Engineer: The target is acyl-protein thioesterase 1, an enzyme that removes fatty acyl groups from proteins, and the sequence here may cover only part of it. The site is a stretch of beta strand and the largely hydrophobic surface beside it. The binder is a 63-residue minibinder.

Target: MCGNTMSAPLPAIVPAAKKATAAVIFLHGLGDTGHGWAEAFAGIRSPHVKYICPHAPVMPVSLNMNMAMPSWFDIFGLAPDSQEDEAGIKQASENVNTLIEQEVRNGIPSNRIILGGFSQVILI

Starting binder: DVERRPFPLGVLEIRFERDEDGHIYRVVIIAHKKNGDVGTFLFEDAPDVEDFVDIVLKIVAAR

Modelled complex:
């Protein structure tokens, strides 16, 4: 009961080597985490760029027989009339917007913030 | 308004989105890697994309 409540992990952050003038918010793909990308970015970082690698929550993914894996939202089916996880997609978009707003408050203008990723990010 | 730039691991597809006055308000860079991976990078609020192309290339080469 002590210290083990890690239900909402904080993003992995790769700070800029110098004063940050740009930021990359990078969303990992289905079943991955932000940690591997943060490690990769630390090896290639540009001096004035901060990298923010949030982690998708682990959830049962309906399409994959409710297998629990990191995902930004649920996937119910692949047919054109399949229901989408509208609430989950909206929540993921709001979480990303919060990260952007935090960086703007920290002094990085919105036109110097890149939102990037593979796979699921296309839907946002 | 689309520009394509080859790089050693694939092709960057750079899409410029303009408002009614012709001003760029958003840029989308789609990195099509030779290994089949596709990365998407969004830039909003009238970005100067040339400042960031090298950053995007490093990211897509990282893994």
């Amino acid at each position: 009961m002590c210290g083990n409540t890690m239900s909402a992990p904080l993003p992995a952050i790769v700070p800029a080597a110098k004063k940050a003038t740009a930021a990359v918010i990078f969303l990992h793909g289905l079943g991955d985490t932000g940690h591997g990308w943060a490690e990769a970015f630390a090896g290639i970082r540009s001096p004035h760029v901060k990298y923010i690698c949030p982690h998708a929550p682990v959830m049962p993914v309906s399409l994959n027989m409710n297998m629990a894996m990191p995902s930004w939202f649920d996937i119910f089916g692949l047919a054109p009339d399949s229901q989408e996880d509208e609430a989950g997609i909206k929540q993921a978009s709001e979480n990303v917007n919060t990260l952007i707003e935090q960086e703007v408050r920290n002094g990085i203008p919105s036109n110097r913030i890149i939102l990037g990723g593979f796979s699921q990010v296309i839907l946002i | 308004d689309v520009e394509r730039r080859p790089f050693p691991l694939g092709v960057l597809e750079i899409r410029f989105e303009r408002d009614e006055d012709g001003h760029i308000y958003r840029v989308v860079i789609i990195a099509h890697k030779k290994n089949g991976d596709v990365g998407t990078f969004l830039f909003e609020d009238a970005p100067d994309v040339e400042d960031f192309v090298d950053i995007v290339l490093k990211i897509v080469a990282a893994r």

How do the two fit together?

Analyst: The structures and the direction of every change in binding are computed, with no measurement to confirm them. The binder's fourth strand pairs with the target's strand, T40 and L42 making backbone hydrogen bonds to target G117 and L115. Binder F41 and F43 lie against target I114. From the binder's helix, F52, I55 and I59 cover the neighbouring hydrophobic surface. Salt bridges join binder D51 to target R112 and binder R63 to target D32.

Engineer: Take that as the baseline. What does R63V do, at the binder's C-terminus?

Analyst: It ranks about the same, so R63 stays. Arginine pairs with target D32 and rests against W37 and A40. Valine gives up the charge and the A40 contact, keeps W37 and reaches target F118. A new salt bridge from binder D48 to target R112 may help offset the loss.

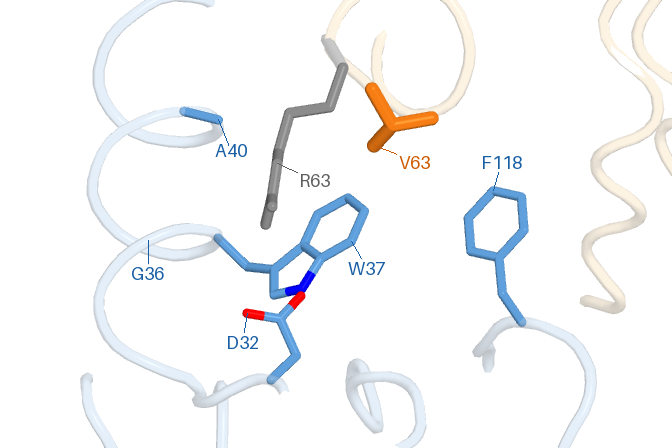
R63V, with the old side chain in gray, the new one in orange, and target residues including D32, W37 and F118 in blue. In every panel, a dashed line is a polar contact in that particular model; the text counts only contacts that most of the models share.

Engineer: What about T40S, in the pairing strand?

Analyst: The ranking holds level, and T40 is kept. Both residues hydrogen-bond to target G117 through the backbone, which plausibly leaves threonine's extra methyl group little to do. Binder V38 also gains a backbone bond to target S119, with no evident benefit.

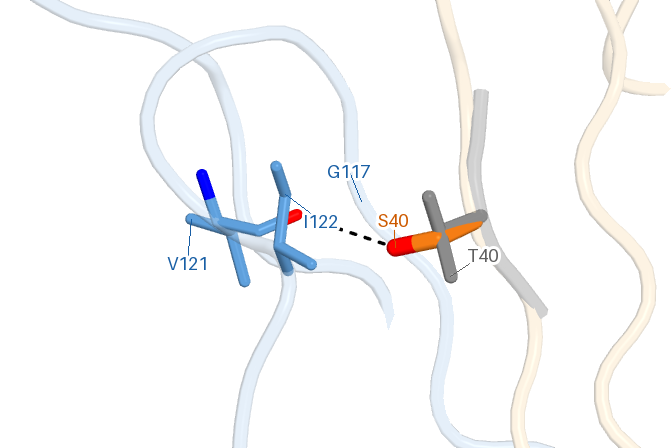
T40S beside target G117, V121 and I122.

Engineer: And L42V, further along that strand?

Analyst: Predicted affinity is essentially unchanged, as is the baseline. The shorter valine keeps the backbone bond to target L115 but loses leucine's side-chain contact with it, suggesting that this packing is dispensable. The bond from binder V38 to target S119 appears here too.

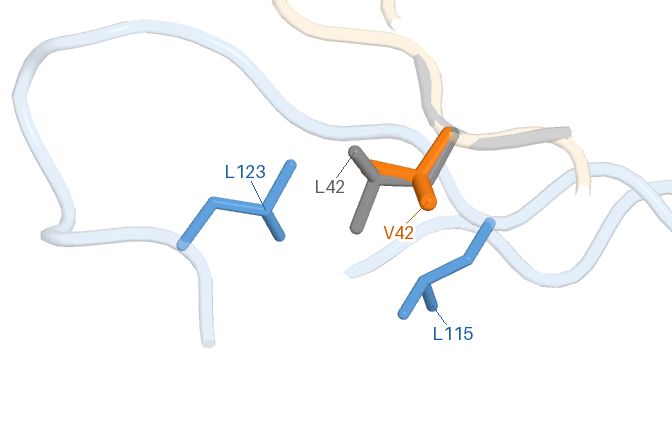
L42V near target L115 and L123.

Engineer: How does its neighbour fare with F41I?

Analyst: That design ranks far worse and is dropped. The binder's phenylalanine lies over target I114 and G116, whereas with isoleucine no reliable binding arrangement is predicted. A glycine leaves room on the target's surface that a broad, flat ring can cover, and a shorter, branched side chain probably cannot.

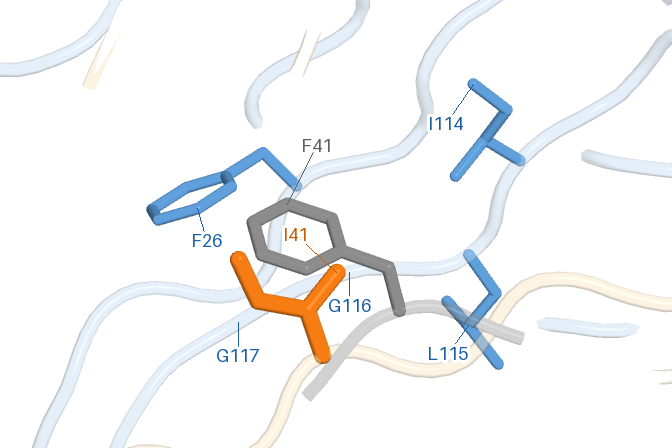
F41I laid onto the earlier design's pose, near target F26, I114 and G116.

Engineer: What happens with G39M, in the same strand?

Analyst: Predicted affinity rises, and this becomes the baseline. Glycine only grazes target G117 and F118, while methionine settles against the rings of target W37 and F118. Binder V38 also bonds to the backbone of target S119, and binder K58 meets target I44. The gain could come from added packing, or from a steadier strand once the flexible glycine is gone.

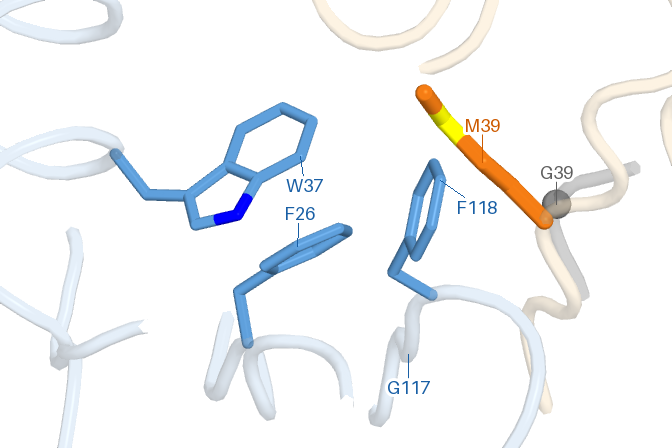
G39M among target F26, W37, G117 and F118.

Engineer: With M39 in place, what of D45T, in the loop after the strand?

Analyst: It ranks on a par with the baseline and is not kept. Aspartate hydrogen-bonds to target S110 and touches N111, while threonine merely brushes N111. The bridge from binder D51 to target R112 goes too. New hydrophobic contacts, binder I55 with target I114 and binder A62 with target I44, may compensate.

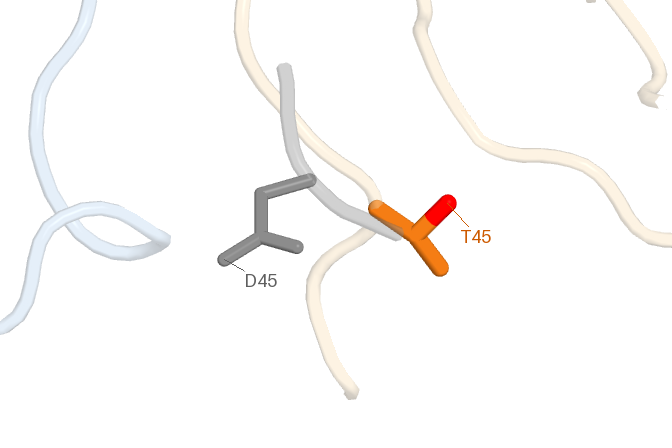
D45T, with the old binder laid onto the new pose.

Engineer: How about F52K, in the helix?

Analyst: There is no real change in rank, so F52 remains. The ring contacts target A22, R112 and I114. Lysine still lies against I114 and adds a hydrogen bond to the backbone of target N111. Its long carbon chain and polar tip seem to suit this border between hydrophobic and polar surface.

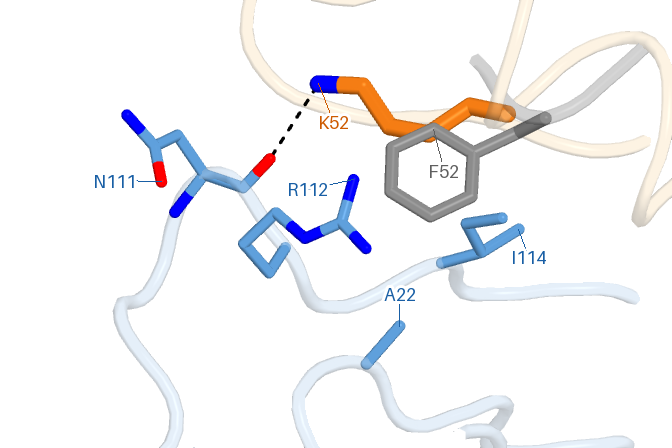
F52K beside target A22, N111, R112 and I114.

Engineer: Back on the strand, what does V38Q give?

Analyst: An even result in silico, and V38 stays. Glutamine loses valine's contact with target I122 but preserves the backbone bond to target S119, which appears to matter more than the side chain here.

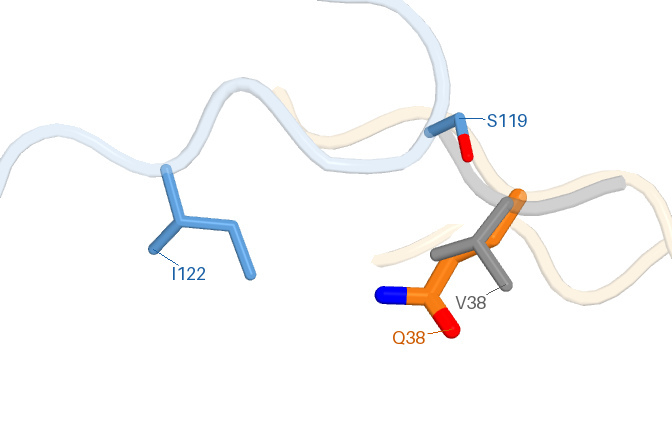
V38Q next to target S119 and I122.

Engineer: And M39S?

Analyst: It ranks much like the baseline, which keeps M39. Serine gives up methionine's packing against target W37 and F118, only skimming that region, while binder I55 and A62 pick up contacts with target I114 and A40. Bulk is therefore a doubtful explanation for the G39M gain. Replacing glycine in the strand fits both results better, though that remains an inference.

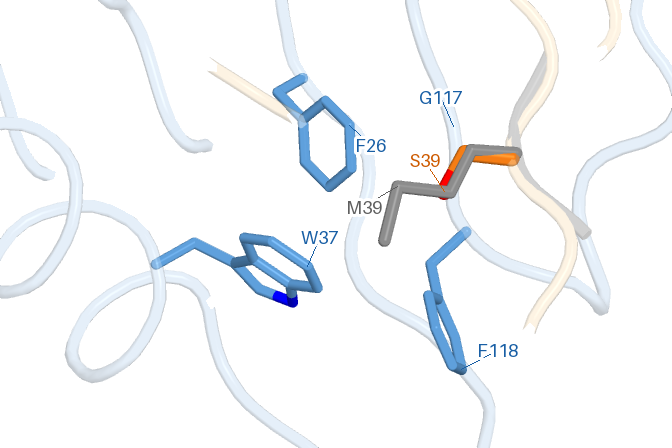
M39S among target F26, W37, G117 and F118.

Engineer: What about combining strand and loop mutations in L42V/D45W?

Analyst: The pair underperforms in silico and is set aside. Valine again keeps only the backbone bond to target L115, and tryptophan finds no lasting partner where aspartate met target S110 and N111. The salt bridges to target R112 and D32 also disappear. L42V alone was neutral on an earlier baseline, which casts suspicion on the tryptophan, but D45W is not seen by itself.

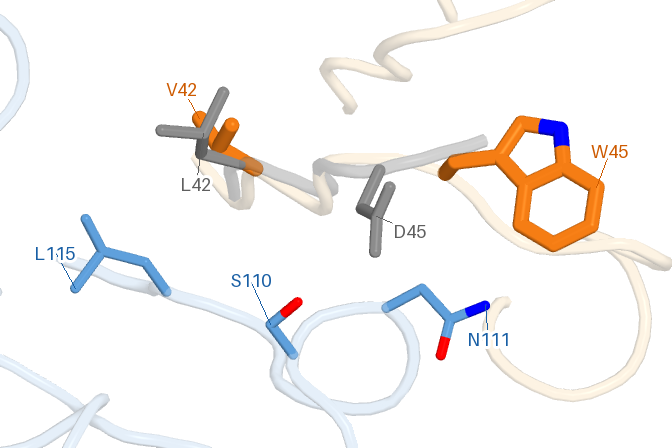
L42V/D45W near target S110, N111 and L115.

Engineer: And V38Y/F43L, both on the strand?

Analyst: Predicted affinity stays about where it was, so neither carries forward. Tyrosine keeps the backbone pairing with target S119, trading the contact with target I122 for packing and further hydrogen bonding at S119. Leucine touches target I114 as phenylalanine did, so binder position 43 may not need a ring.

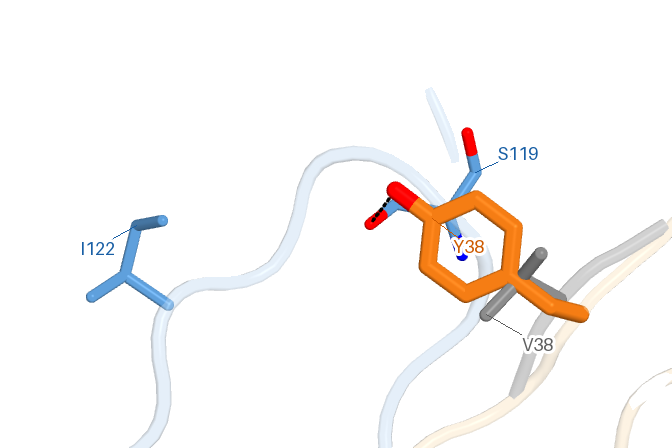
V38Y next to target S119 and I122.

Engineer: What does K58L do on the helix?

Analyst: The design ranks alongside the baseline, and K58 is retained. Either side chain leans on target I44. Lysine's carbon chain presumably already supplies what leucine offers there.

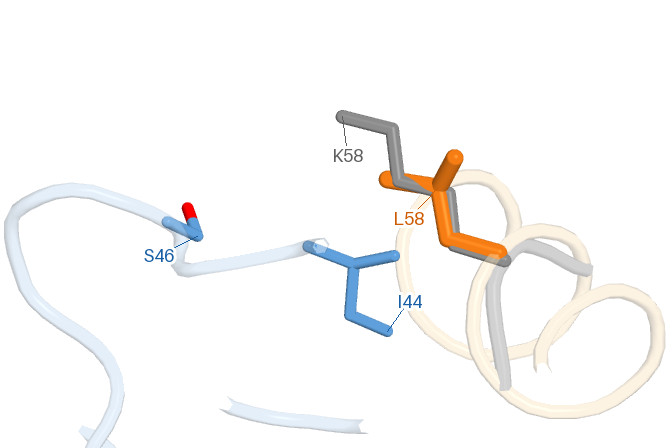
K58L near target I44 and S46.

Engineer: Also on the helix, how does D51E/I59V fare?

Analyst: It outperforms the baseline in silico and replaces it. The longer glutamate keeps the salt bridge to target R112. The smaller valine lets go of target V24 but stays against the target's F26, F41 and Y51. Binder I55 and V56 now reach target I114, although binder L42 stops packing against target L115 and binder D45 loses contacts with target S110 and N111. The helix may be seated better, but neither mutation can be credited alone.

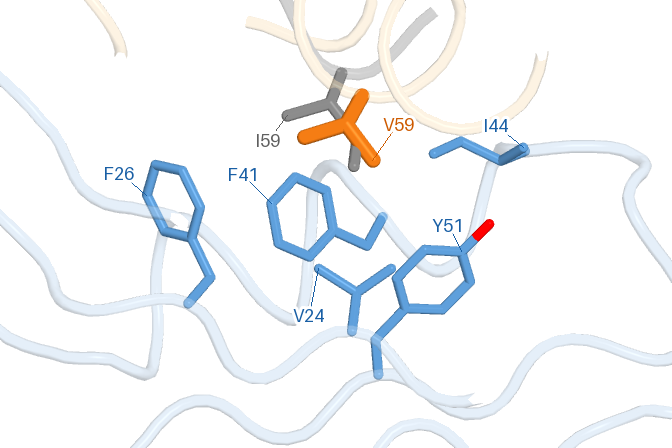
I59V among target V24, F26, F41 and Y51.

Engineer: From there, what about L42T?

Analyst: It ranks higher and becomes the baseline. The contacts do not explain why, since both residues simply make the backbone bond to target L115. Leucine is no longer packing there, so a small polar residue that favors strands may suit the position better.

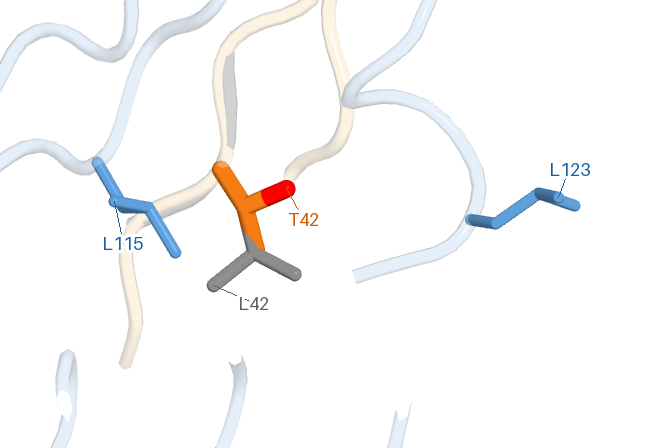
L42T near target L115 and L123.

Engineer: What happens with A62Y, near the end of the helix?

Analyst: Predicted affinity falls, so A62 stays. Alanine nestles against the target's A40, F41 and I44. Tyrosine touches target G43 in place of F41, while binder V59 loses target F26 and Y51 and binder R63 loses its bridge to target D32. The large ring probably props this end of the helix away from the surface.

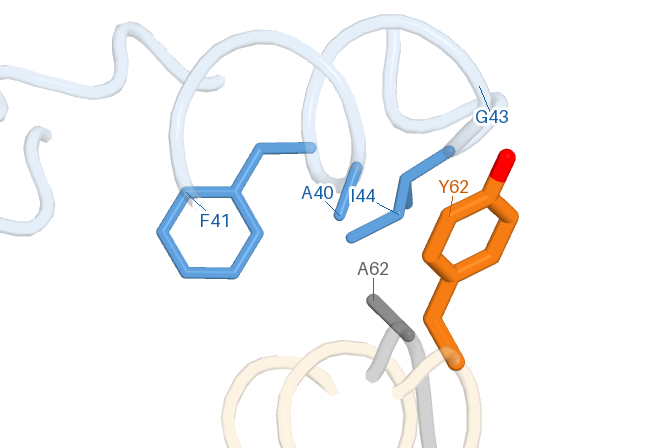
A62Y against target A40, F41, G43 and I44.

Engineer: And E44D, at the end of the pairing strand?

Analyst: The rank hardly moves, and E44 is kept. Glutamate only skirts target N111, and aspartate is similarly loose beside target S110 and N111. Shortening a peripheral side chain while preserving its charge seems to matter little.

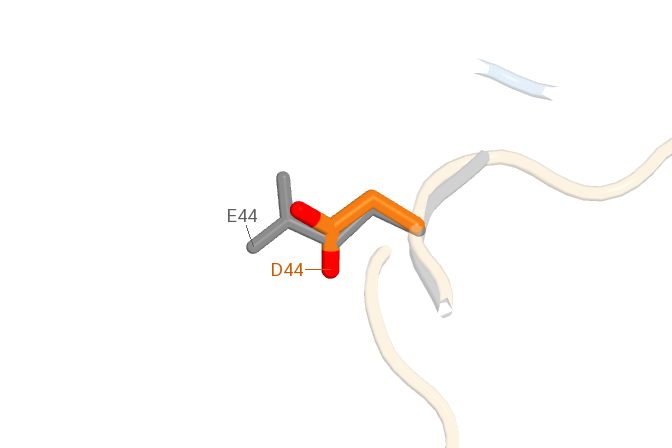
E44D on the binder.

Engineer: What does T42I do?

Analyst: It ranks lower, leaving T42 in place. The backbone bond to target L115 persists, so again the contacts offer no reason. Isoleucine and valine branch as threonine does, yet isoleucine loses here and valine brought no gain earlier. That points to threonine's polar hydroxyl more than to its branching.

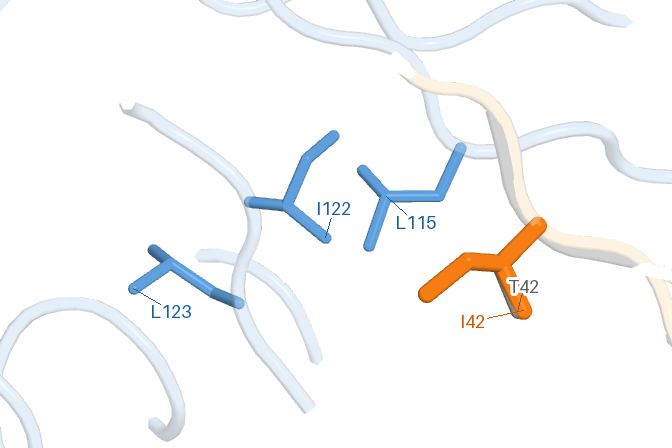
T42I near target L115, I122 and L123.

Engineer: How about A46E/I55L, in the loop and the helix?

Analyst: That design ranks worse and is not carried forward. Binder position 46 scarcely meets target N111 either way. Leucine keeps isoleucine's contacts with target V49 and I114 and adds V24, but binder V56 loses target I114 and binder V59 loses target Y51. Leucine's shape may unsettle its neighbours, though the new charge could also contribute.

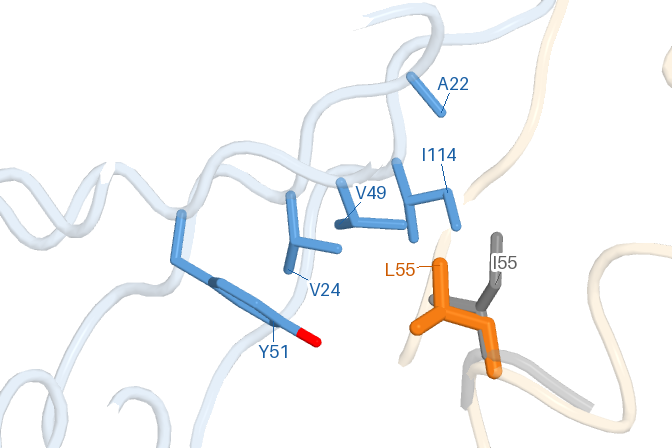
I55L among target V24, V49, Y51 and I114.

Engineer: And A46T?

Analyst: It ranks about equal, so the baseline stands. Threonine, like alanine, makes only glancing contact with target N111, consistent with a position at the rim of the interface.

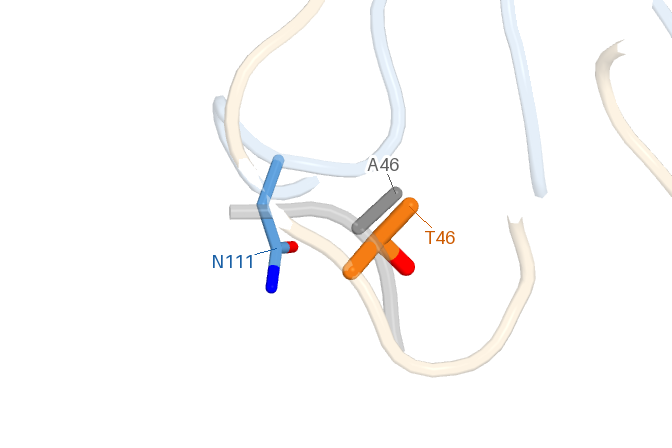
A46T beside target N111.

Engineer: Which design comes out best overall?

Analyst: The one carrying G39M/L42T/D51E/I59V. It ranks far better than the start, and its interface is predicted with confidence.

Its sequence: DVERRPFPLGVLEIRFERDEDGHIYRVVIIAHKKNGDVMTFTFEDAPDVEEFVDIVLKVVAAR

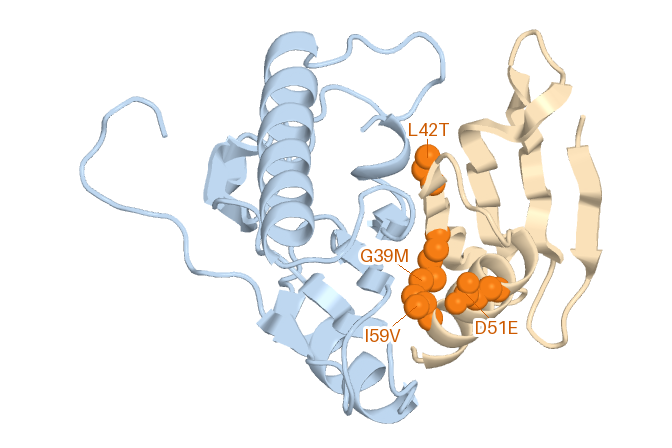
The whole final complex, with the target in pale blue, the binder in pale orange and the side chains that differ from the start as orange spheres.

Engineer: So what does this target want from a binder?

Analyst: The predictions favor a strand whose positions 38, 40 and 42 pair through the backbone with target S119, G117 and L115. Along it, they favor phenylalanine at binder 41 over target I114 and G116, a hydrophobic residue at 43, methionine or serine over glycine at 39, and polar threonine over leucine or isoleucine at 42.

On the binder's helix, they favor compact hydrophobic side chains: I55 and V56 against target I114, V59 against the target's F26, F41 and Y51, and a small alanine at 62. Binder E51 and R63 flank these with salt bridges to target R112 and D32, though R63 can be replaced and E51 is favored only as part of a pair with V59. Binder positions 38, 44, 52 and 58 tolerate the substitutions seen.

Above all, the predictions argue against replacing the ring at binder 41 with isoleucine. They also disfavor a bulky residue at 62 and the combinations L42V/D45W and A46E/I55L.